Q: The target is a YbjN domain-containing protein from Eubacteriales: MIYKATRLIARAMDAEEIKYSVHEQENYSEVSAMFGVKNGPDAVVRFLSSDDDNDVRIVLFGLVRDVTEEKQAEMLKAINECNNKFRYIKFILDSDNDVNLEYDLPLRTDDCCVGEVACETFLRIMKIVEDCYPVFMKVIWS

The starting minibinder is: GAEERDVELDDVPAVIRELLRAAREEEEDGVIKLDFKGGDGLYYKVFVWVHPENENGEAIAVIYARREDEEEYSLQNRQVRVTADELVELLR

Here is the predicted structure of the unmutated complex.
């Protein structure tokens, strides 16, 4: 099923001329958008919606993968440093030792604006990732 | 942004080795994005990062792939730490 938030985000991305794909999964639907990172790999942001439409989970999985045990403490410091530079959107080191970016967008205030907010969030993620990816990779090579 | 270059698979090691040589001369990390067709028929987009103090010649590569009839690089987001020759063998 393609949920309402997914359709609204897709319409907003059409209006902003952002290239995207829509995917239907068993328990959620998503908009995914790939972007170029200055001095980094292309990255994919996913906007996930489920049947209650109470929020949109915004996620970029695996910006940096497989952080070794020896580097984890330094990576956590780098993540915290980056996270202190902006509001809402946060990097985390997950249980698979990947650095992910996450933000849950609550919808309960106004569903009709979810598309515009998703597009604005996408643009902020592009800038945040551009600024932070080199910091994380310096940890990897240290 | 990082330079993006269409290459042949067999030229990939020379491009990466030159990137590393330039990085060592400048004492600064080097990056490049490479687009090529693999030996398996998939189309690859690979971001390569080299570090000048890395004595073993390894690079970090982030690998996306797509089928010929697709526009999106939705297959595999792998990150590997390999030499240039090892990267080509992985994708041959």
């Amino acid at each position: 099923m393609i949920y309402k938030a997914t359709r609204l985000i897709a319409r907003a991305m059409d209006a902003e001329e952002i290239k995207y794909s829509v995917h239907e999964q068993e328990n959620y639907s998503e908009v995914s958008a790939m972007f170029g990172v200055k001095n980094g790999p292309d990255a994919v942001v996913r906007f996930l919606s489920s049947d209650d439409d109470n929020d949109v989970r915004i996620v970029l999985f695996g910006l940096v993968r497989d952080v070794t045990e020896e580097k984890q403490a330094e990576m956590l410091k780098a993540i915290n440093e980056c996270n202190n530079k902006f509001r809402y959107i946060k990097f985390i080191l997950d249980s698979d030792n990947d650095v992910n970016l996450e933000y849950d967008l609550p919808l309960r205030t106004d569903d009709c604006c979810v598309g515009e907010v998703a597009c604005e969030t996408f643009l902020r993620i592009m800038k945040i990732v551009e600024d932070c990816y080199p910091v994380f990779m310096k940890v990897i090579w240290s | 942004g990082a330079e993006e270059r269409d290459v042949e698979l067999d030229d990939v090691p020379a491009v990466i080795r030159e990137l590393l040589r330039a990085a060592r001369e400048e004492e600064e990390d080097g990056v490049i994005k490479l687009d090529f067709k693999g030996g398996d028929g998939l189309y690859y987009k690979v971001f390569v990062w080299v570090h000048p103090e890395n004595e073993n010649g390894e690079a970090i590569a982030v690998i996306y792939a797509r089928r010929e009839d697709e526009e999106e690089y939705s297959l595999q987001n792998r990150q590997v730490r390999v030499t240039a020759d090892e990267l080509v063998e992985l994708l041959r």

A: All structures and binding outcomes here are predicted rather than measured.

Q: Would the binder mutations Asp29→Glu/Lys33→Gln/Ile60→Leu improve it?

A: Probably not; it looks far worse. Binder Lys33 originally pairs with target Asp42, while binder Ile60 rests against the target's helical Met137, Ile140 and Trp141. The variant cannot be placed reliably, so the cause is unclear. The start remains the baseline.

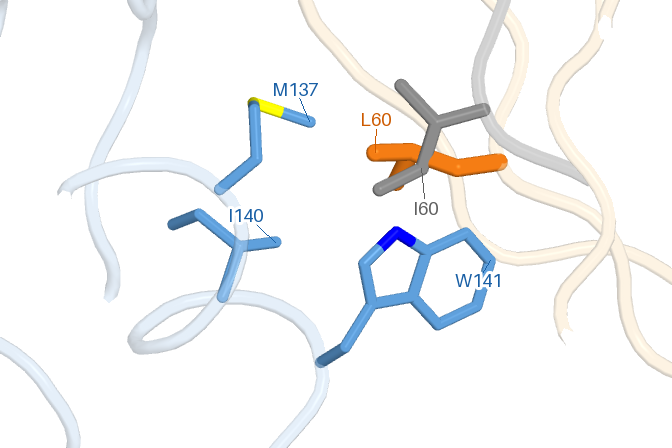
Ile60→Leu, old side chain gray and new orange, beside target Met137, Ile140 and Trp141 in blue. The close-ups each come from a single predicted structure, whose polar contacts are dashed; the description keeps to bonds found in a majority of the models.

Q: With Tyr64→Asp/Glu72→Phe/Asn77→Arg, would the binder hold on more firmly?

A: Yes, more firmly in the prediction, and this becomes the baseline. Binder loop residue Arg77 keeps its backbone hydrogen bond to target Arg65 and adds others to the target backbone at Asp42 and Gly62. Binder Phe72 trades a hydrogen bond for packing, while Asp64 loses most of tyrosine's contacts. Arginine's reach may help, but its effect isn't isolated.

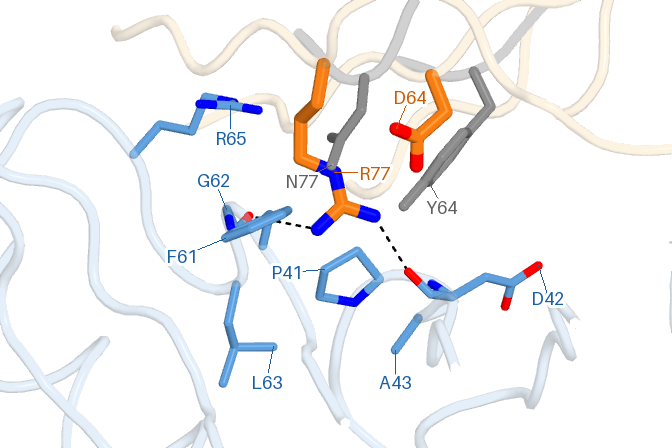
Asn77→Arg/Tyr64→Asp near target Pro41, Asp42, Gly62 and Arg65.

Q: Does Ala2→Leu/Trp49→Lys/Arg77→Tyr give better affinity than the baseline?

A: No, far poorer predicted affinity, with no dependable binding arrangement. Losing binder Arg77's hydrogen bonds could matter, as could putting charged lysine where binder Trp49 covers the target's hydrophobic helix surface.

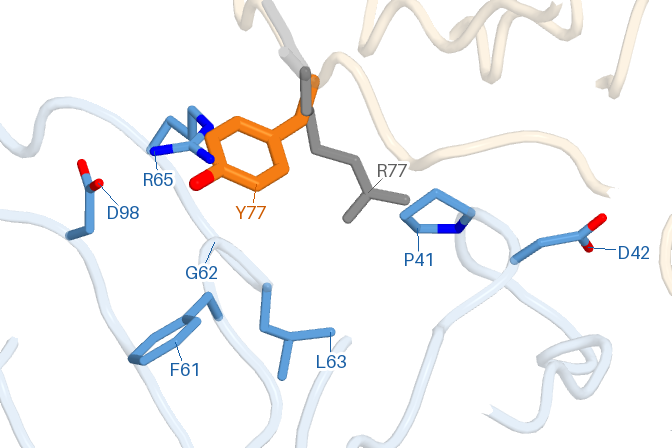
Arg77→Tyr, overlaid on the earlier design's pose, near target Asp42, Gly62 and Arg65.

Q: Does Tyr73→Leu give the target a stronger partner?

A: Yes, a stronger predicted partner, which becomes the baseline. Tyrosine in this binder loop makes no lasting contact, whereas leucine settles against target Met34. The smaller hydrophobic side chain probably fits better beside methionine.

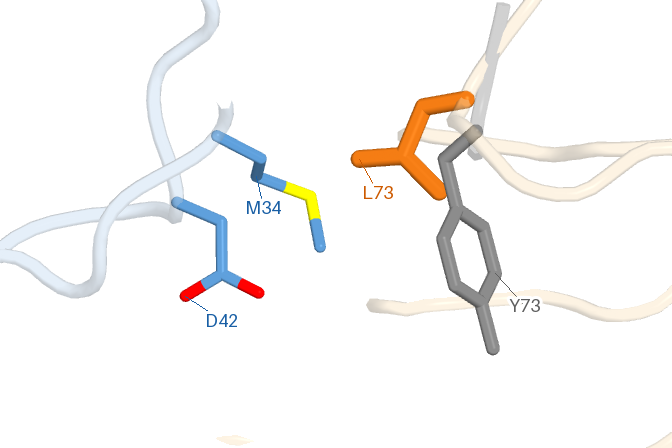
Tyr73→Leu near target Met34 and Asp42.

Q: True or false: Phe47→Trp/Asp64→Lys/Phe72→Glu weakens binding.

A: True, it is predicted to be far weaker. In the baseline, binder Phe47 lies against the target's Asn39–Pro41 loop and Tyr133, and binder Phe72 against target Tyr20 and Met34. Tryptophan might crowd that loop, but the variant's position is too uncertain to tell.

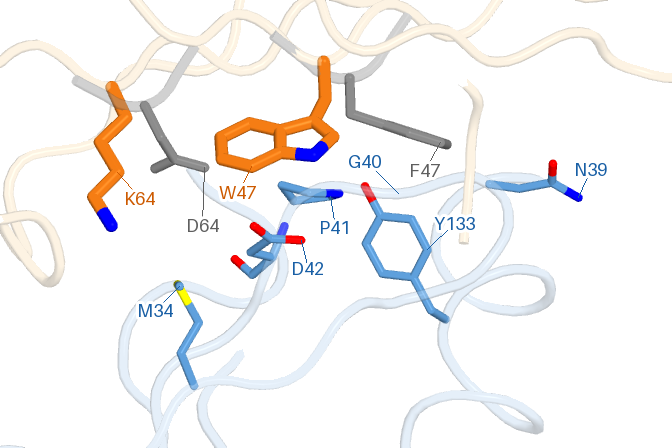
Phe47→Trp/Asp64→Lys near target Asn39, Pro41, Asp42 and Tyr133.

Q: Would Phe72→Ser/Gln76→Tyr/Arg77→Glu make the binder better?

A: Probably not; it looks worse. Binder Glu77 gains a salt bridge with target Arg65 but loses arginine's bonds to the target backbone at Asp42 and Gly62. Binder positions 72 and 73 also leave target Met34. The new charge pair apparently cannot compensate.

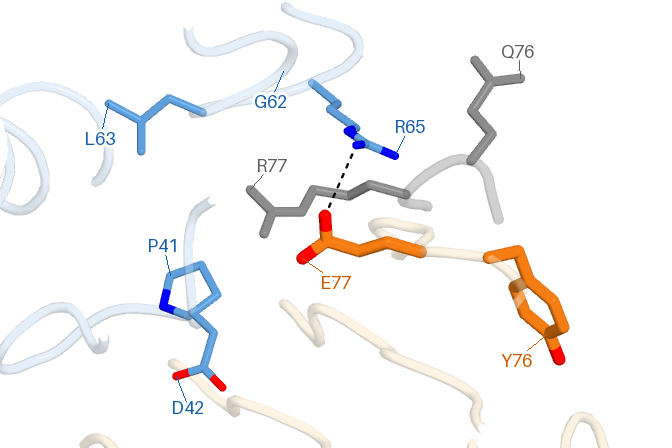
Arg77→Glu/Gln76→Tyr near target Asp42, Gly62 and Arg65.

Q: Would Lys33→Ser/Phe47→Asn/Arg77→Val tighten the binder's hold?

A: No, the modelled hold is far looser. Binder Ser33 and Asn47 hydrogen-bond to the target loop, but the salt bridge to target Asp42 and packing against target Tyr133 disappear. Binder Val77 makes no stable contact. Shorter side chains plausibly lack the reach.

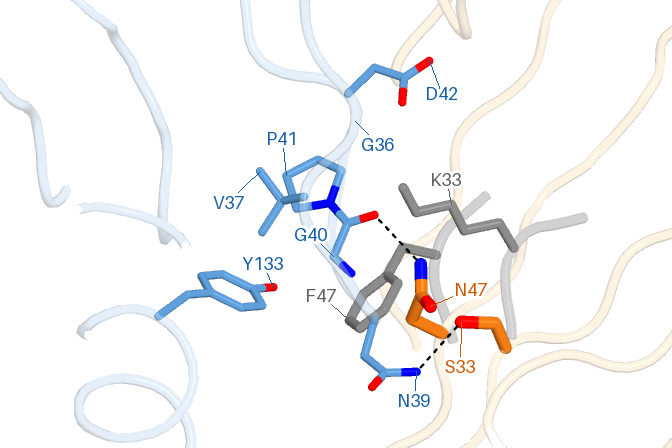
Phe47→Asn/Lys33→Ser near target Asn39, Gly40, Asp42 and Tyr133.

Q: Does Trp49→His improve affinity?

A: No, predicted affinity is about equal, so the baseline stays. On this binder strand, histidine still meets target Met137 but loses the packing against target Trp141. A smaller ring seems sufficient.

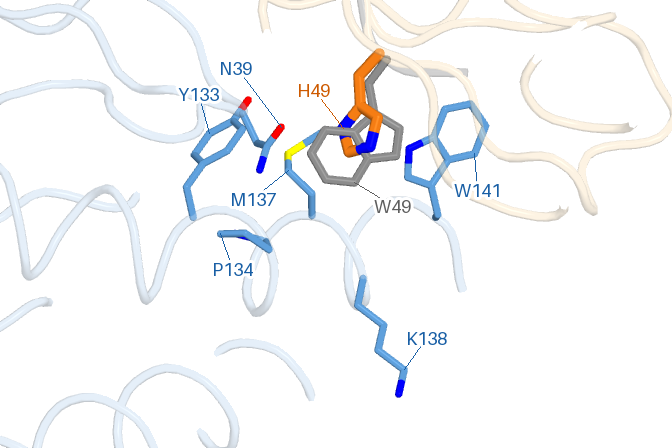
Trp49→His near target Met137 and Trp141.

Q: Does Leu73→Phe/Gln76→Asp/Arg77→Lys make a stronger partner?

A: No, a weaker one is expected. Binder Asp76 pairs with target Arg65, but binder Phe73 loses target Met34, and binder Lys77 loses target Pro41 and Gly62. Lysine keeps the charge, yet may not replace arginine's broad hydrogen-bonding tip.

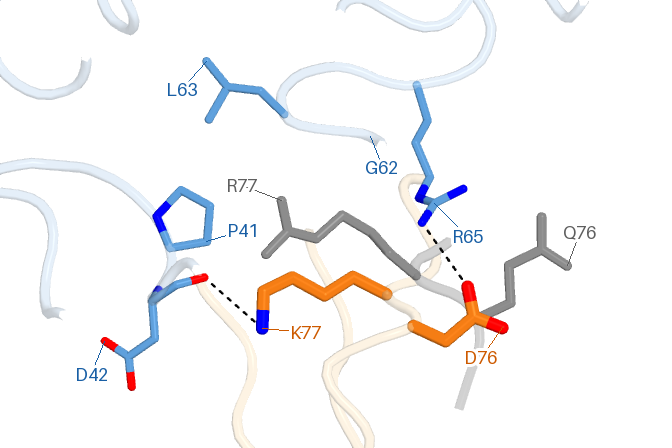
Arg77→Lys/Gln76→Asp near target Pro41, Asp42, Gly62 and Arg65.

Q: True or false: Lys33→Arg/Ala59→Val/Ile60→Leu weakens binding.

A: True, computed binding is much weaker. Binder Arg33 keeps the hydrogen bonds to the target loop but loses the salt bridge to target Asp42. Binder Leu60 meets the same helix residues as isoleucine, while the binder's Phe47 and Leu73 lose target Tyr133 and Met34, respectively. These changes only partly explain so large a drop.

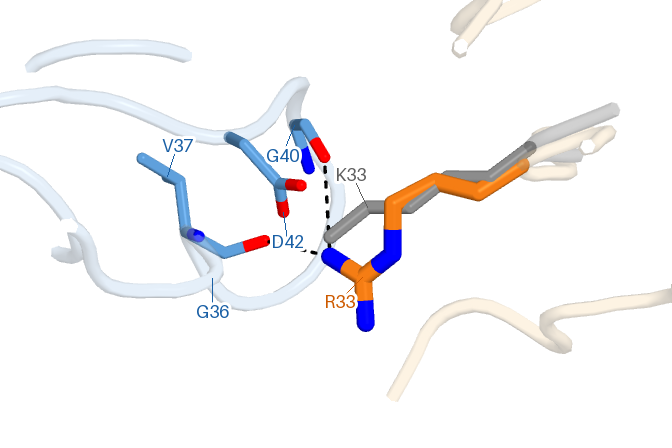
Lys33→Arg near target Val37, Gly40 and Asp42.

Q: Would Val62→Asn/Leu73→Met/Gln79→Met improve the binder?

A: Probably not; it looks far worse. Binder Asn62 puts a polar group against nonpolar target Pro41, binder Met73 leaves target Met34, and binder Met79 loses glutamine's hydrogen bond to the target's Arg65 backbone. New contacts elsewhere seem not to offset this.

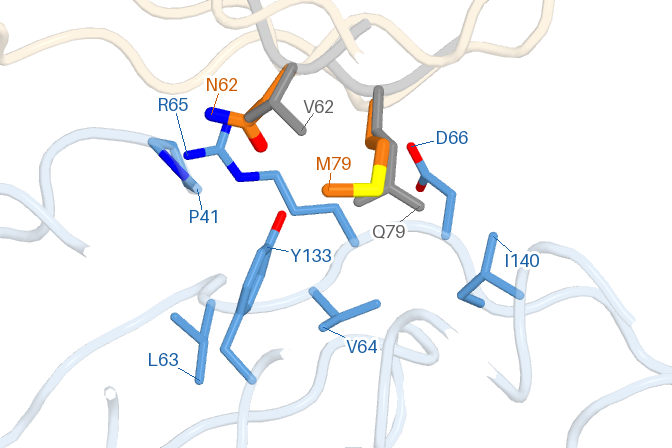
Gln79→Met/Val62→Asn near target Pro41, Val64 and Arg65.

Q: With Phe47→Thr/Leu73→Met/Arg81→Ile, would it grip more firmly?

A: No, less firmly by prediction. Binder Thr47 still meets target Gly40 and Pro41 but no longer Asn39 or Tyr133. The binder's Met73 and Ile81 lose target Met34 and Trp141, respectively. Reduced packing is a likely cause.

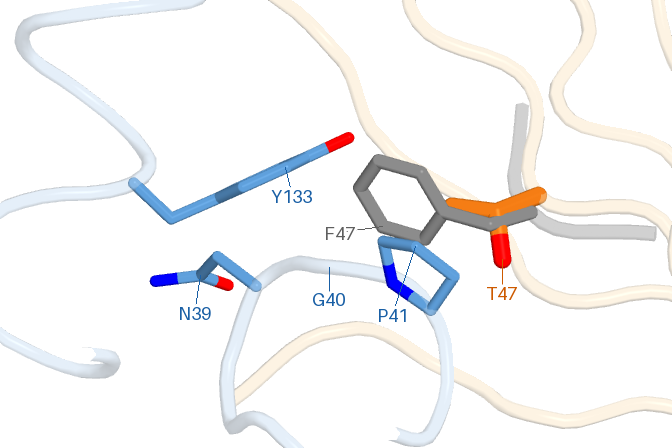
Phe47→Thr near target Asn39, Gly40, Pro41 and Tyr133.

Q: Does Asn54→Phe/Glu58→Thr/Arg77→Ile give better affinity?

A: No, much poorer modelled affinity. Binder Phe54 gains packing against target Trp141, but binder Arg81 loses it. Binder Ile77 only grazes target Arg65, and its nonpolar side chain cannot supply arginine's hydrogen bonds, which probably contributes.

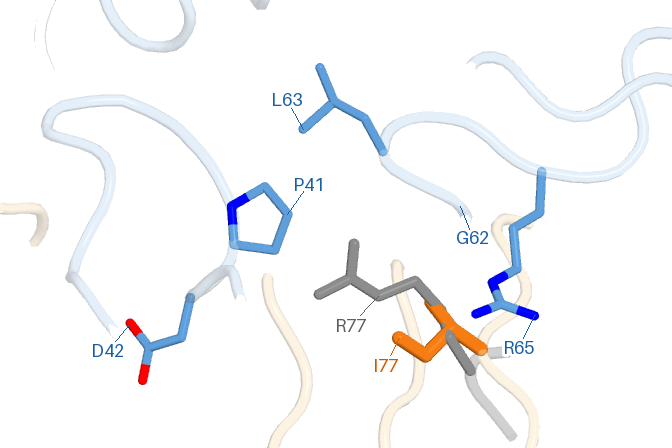
Arg77→Ile near target Asp42, Gly62 and Arg65.

Q: Does Lys33→Asp give the target a stronger partner?

A: No, a weaker predicted partner. From its binder strand, lysine hydrogen-bonds to the target backbone at Val37 and Gly40 and forms a salt bridge with target Asp42. Aspartate keeps none of this, probably because it is short and shares Asp42's charge.

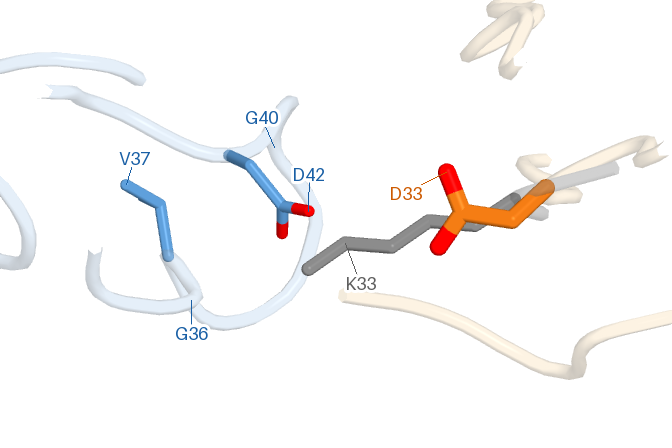
Lys33→Asp near target Val37, Gly40 and Asp42.

Q: True or false: Phe72→Glu/Leu73→Tyr/Arg77→Asn weakens binding.

A: True, predicted binding weakens with these starting residues restored. Binder Glu72 regains its hydrogen bond to target Ser21, but the packing against target Met34 and binder Arg77's network vanish. Binder Asp64 remains, suggesting it cannot account for the earlier gains alone.

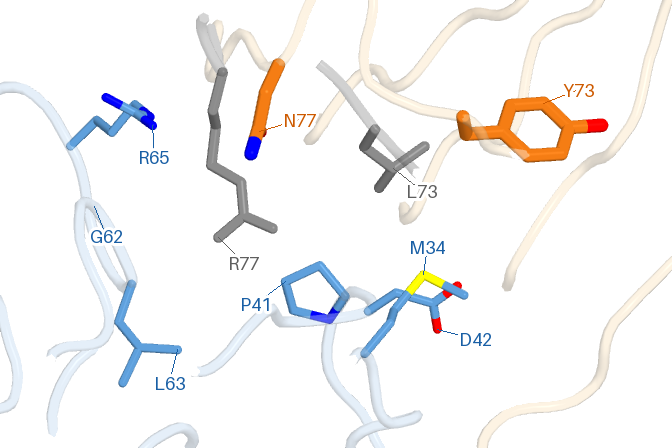
Arg77→Asn/Leu73→Tyr near target Met34, Asp42, Gly62 and Arg65.

Q: Would Val31→Ser/Trp49→His/Asn54→Ala make the binder better?

A: Probably, yes; the prediction improves, and this becomes the baseline. Binder His49 touches target Met137 and hydrogen-bonds to target Trp141, which binder Ala54 now nestles against. Binder Ser31, like valine, only brushes target Asn39. Histidine alone changes little, so the gain appears to need at least one accompanying mutation.

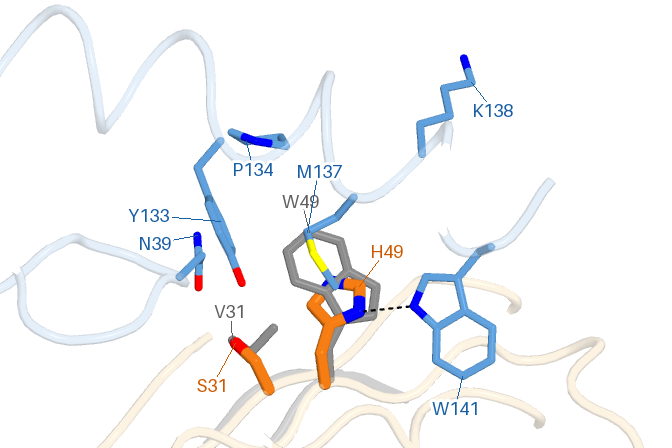
Trp49→His/Val31→Ser near target Asn39, Met137 and Trp141.

Q: Would His49→Val make the hold firmer?

A: No, the computed hold is less firm. Valine touches target Trp141 but cannot hydrogen-bond through its side chain, and loses target Met137. Since tryptophan and histidine both reach that methionine, a ring's reach may be what matters.

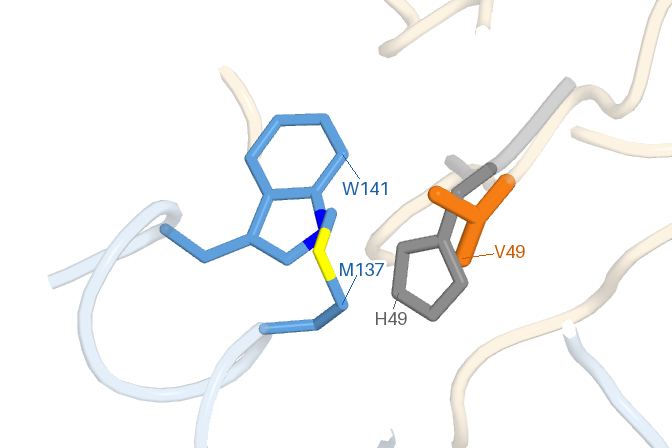
His49→Val near target Met137 and Trp141.

Q: Does Phe47→Ile improve affinity over the baseline?

A: No, predicted affinity is far poorer. On this binder strand, isoleucine retains target Gly40 and Pro41 but loses Asn39 and Tyr133. Binder Lys33's salt bridge and His49's hydrogen bond also go. Hydrophobicity alone seems insufficient; the flat ring may help seat the wider interface.

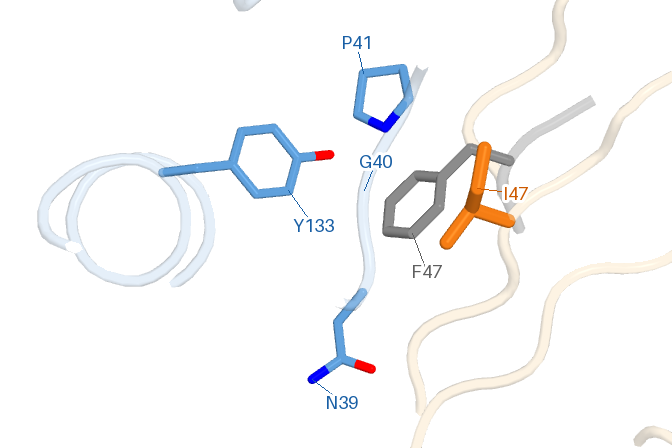
Phe47→Ile near target Asn39, Gly40, Pro41 and Tyr133.

Q: Which design is best overall?

A: The one carrying Val31→Ser/Trp49→His/Asn54→Ala/Tyr64→Asp/Glu72→Phe/Tyr73→Leu/Asn77→Arg. It is predicted to bind far better than the start, with a confidently modelled interface.

Its sequence is: GAEERDVELDDVPAVIRELLRAAREEEEDGSIKLDFKGGDGLYYKVFVHVHPEAENGEAIAVIDARREDEEFLSLQRRQVRVTADELVELLR

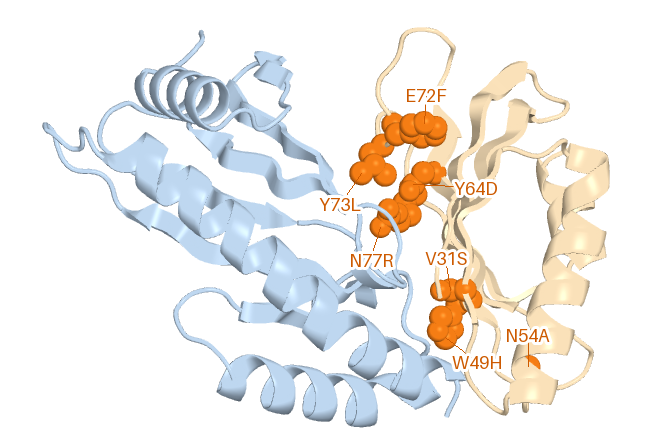
The final complex, target pale blue and binder pale orange, with side chains that differ from the start as orange spheres.

Q: What does this target want from a binder?

A: Around the target's Val37–Asp42 loop, the predictions favor binder Lys33 for charge pairing and hydrogen bonds, and Phe47 for aromatic packing. They favor binder Leu73 against target Met34, and a ring at binder position 49 against target Met137 and Trp141. Single mutations support each of these.

They also favor binder Arg77 bridging the target backbone at Asp42 and Gly62, though it only ever changes alongside other residues. That caveat also covers binder Val62 against target Pro41, binder Gln79 bonding to target Arg65, and the binder's Ala54, Ile60 and Arg81 around target Trp141.

In the binder, the predictions disfavor aspartate at 33, isoleucine at 47, valine at 49 and tyrosine at 73. They also argue against trading backbone hydrogen bonds and snug packing for a salt bridge to target Arg65.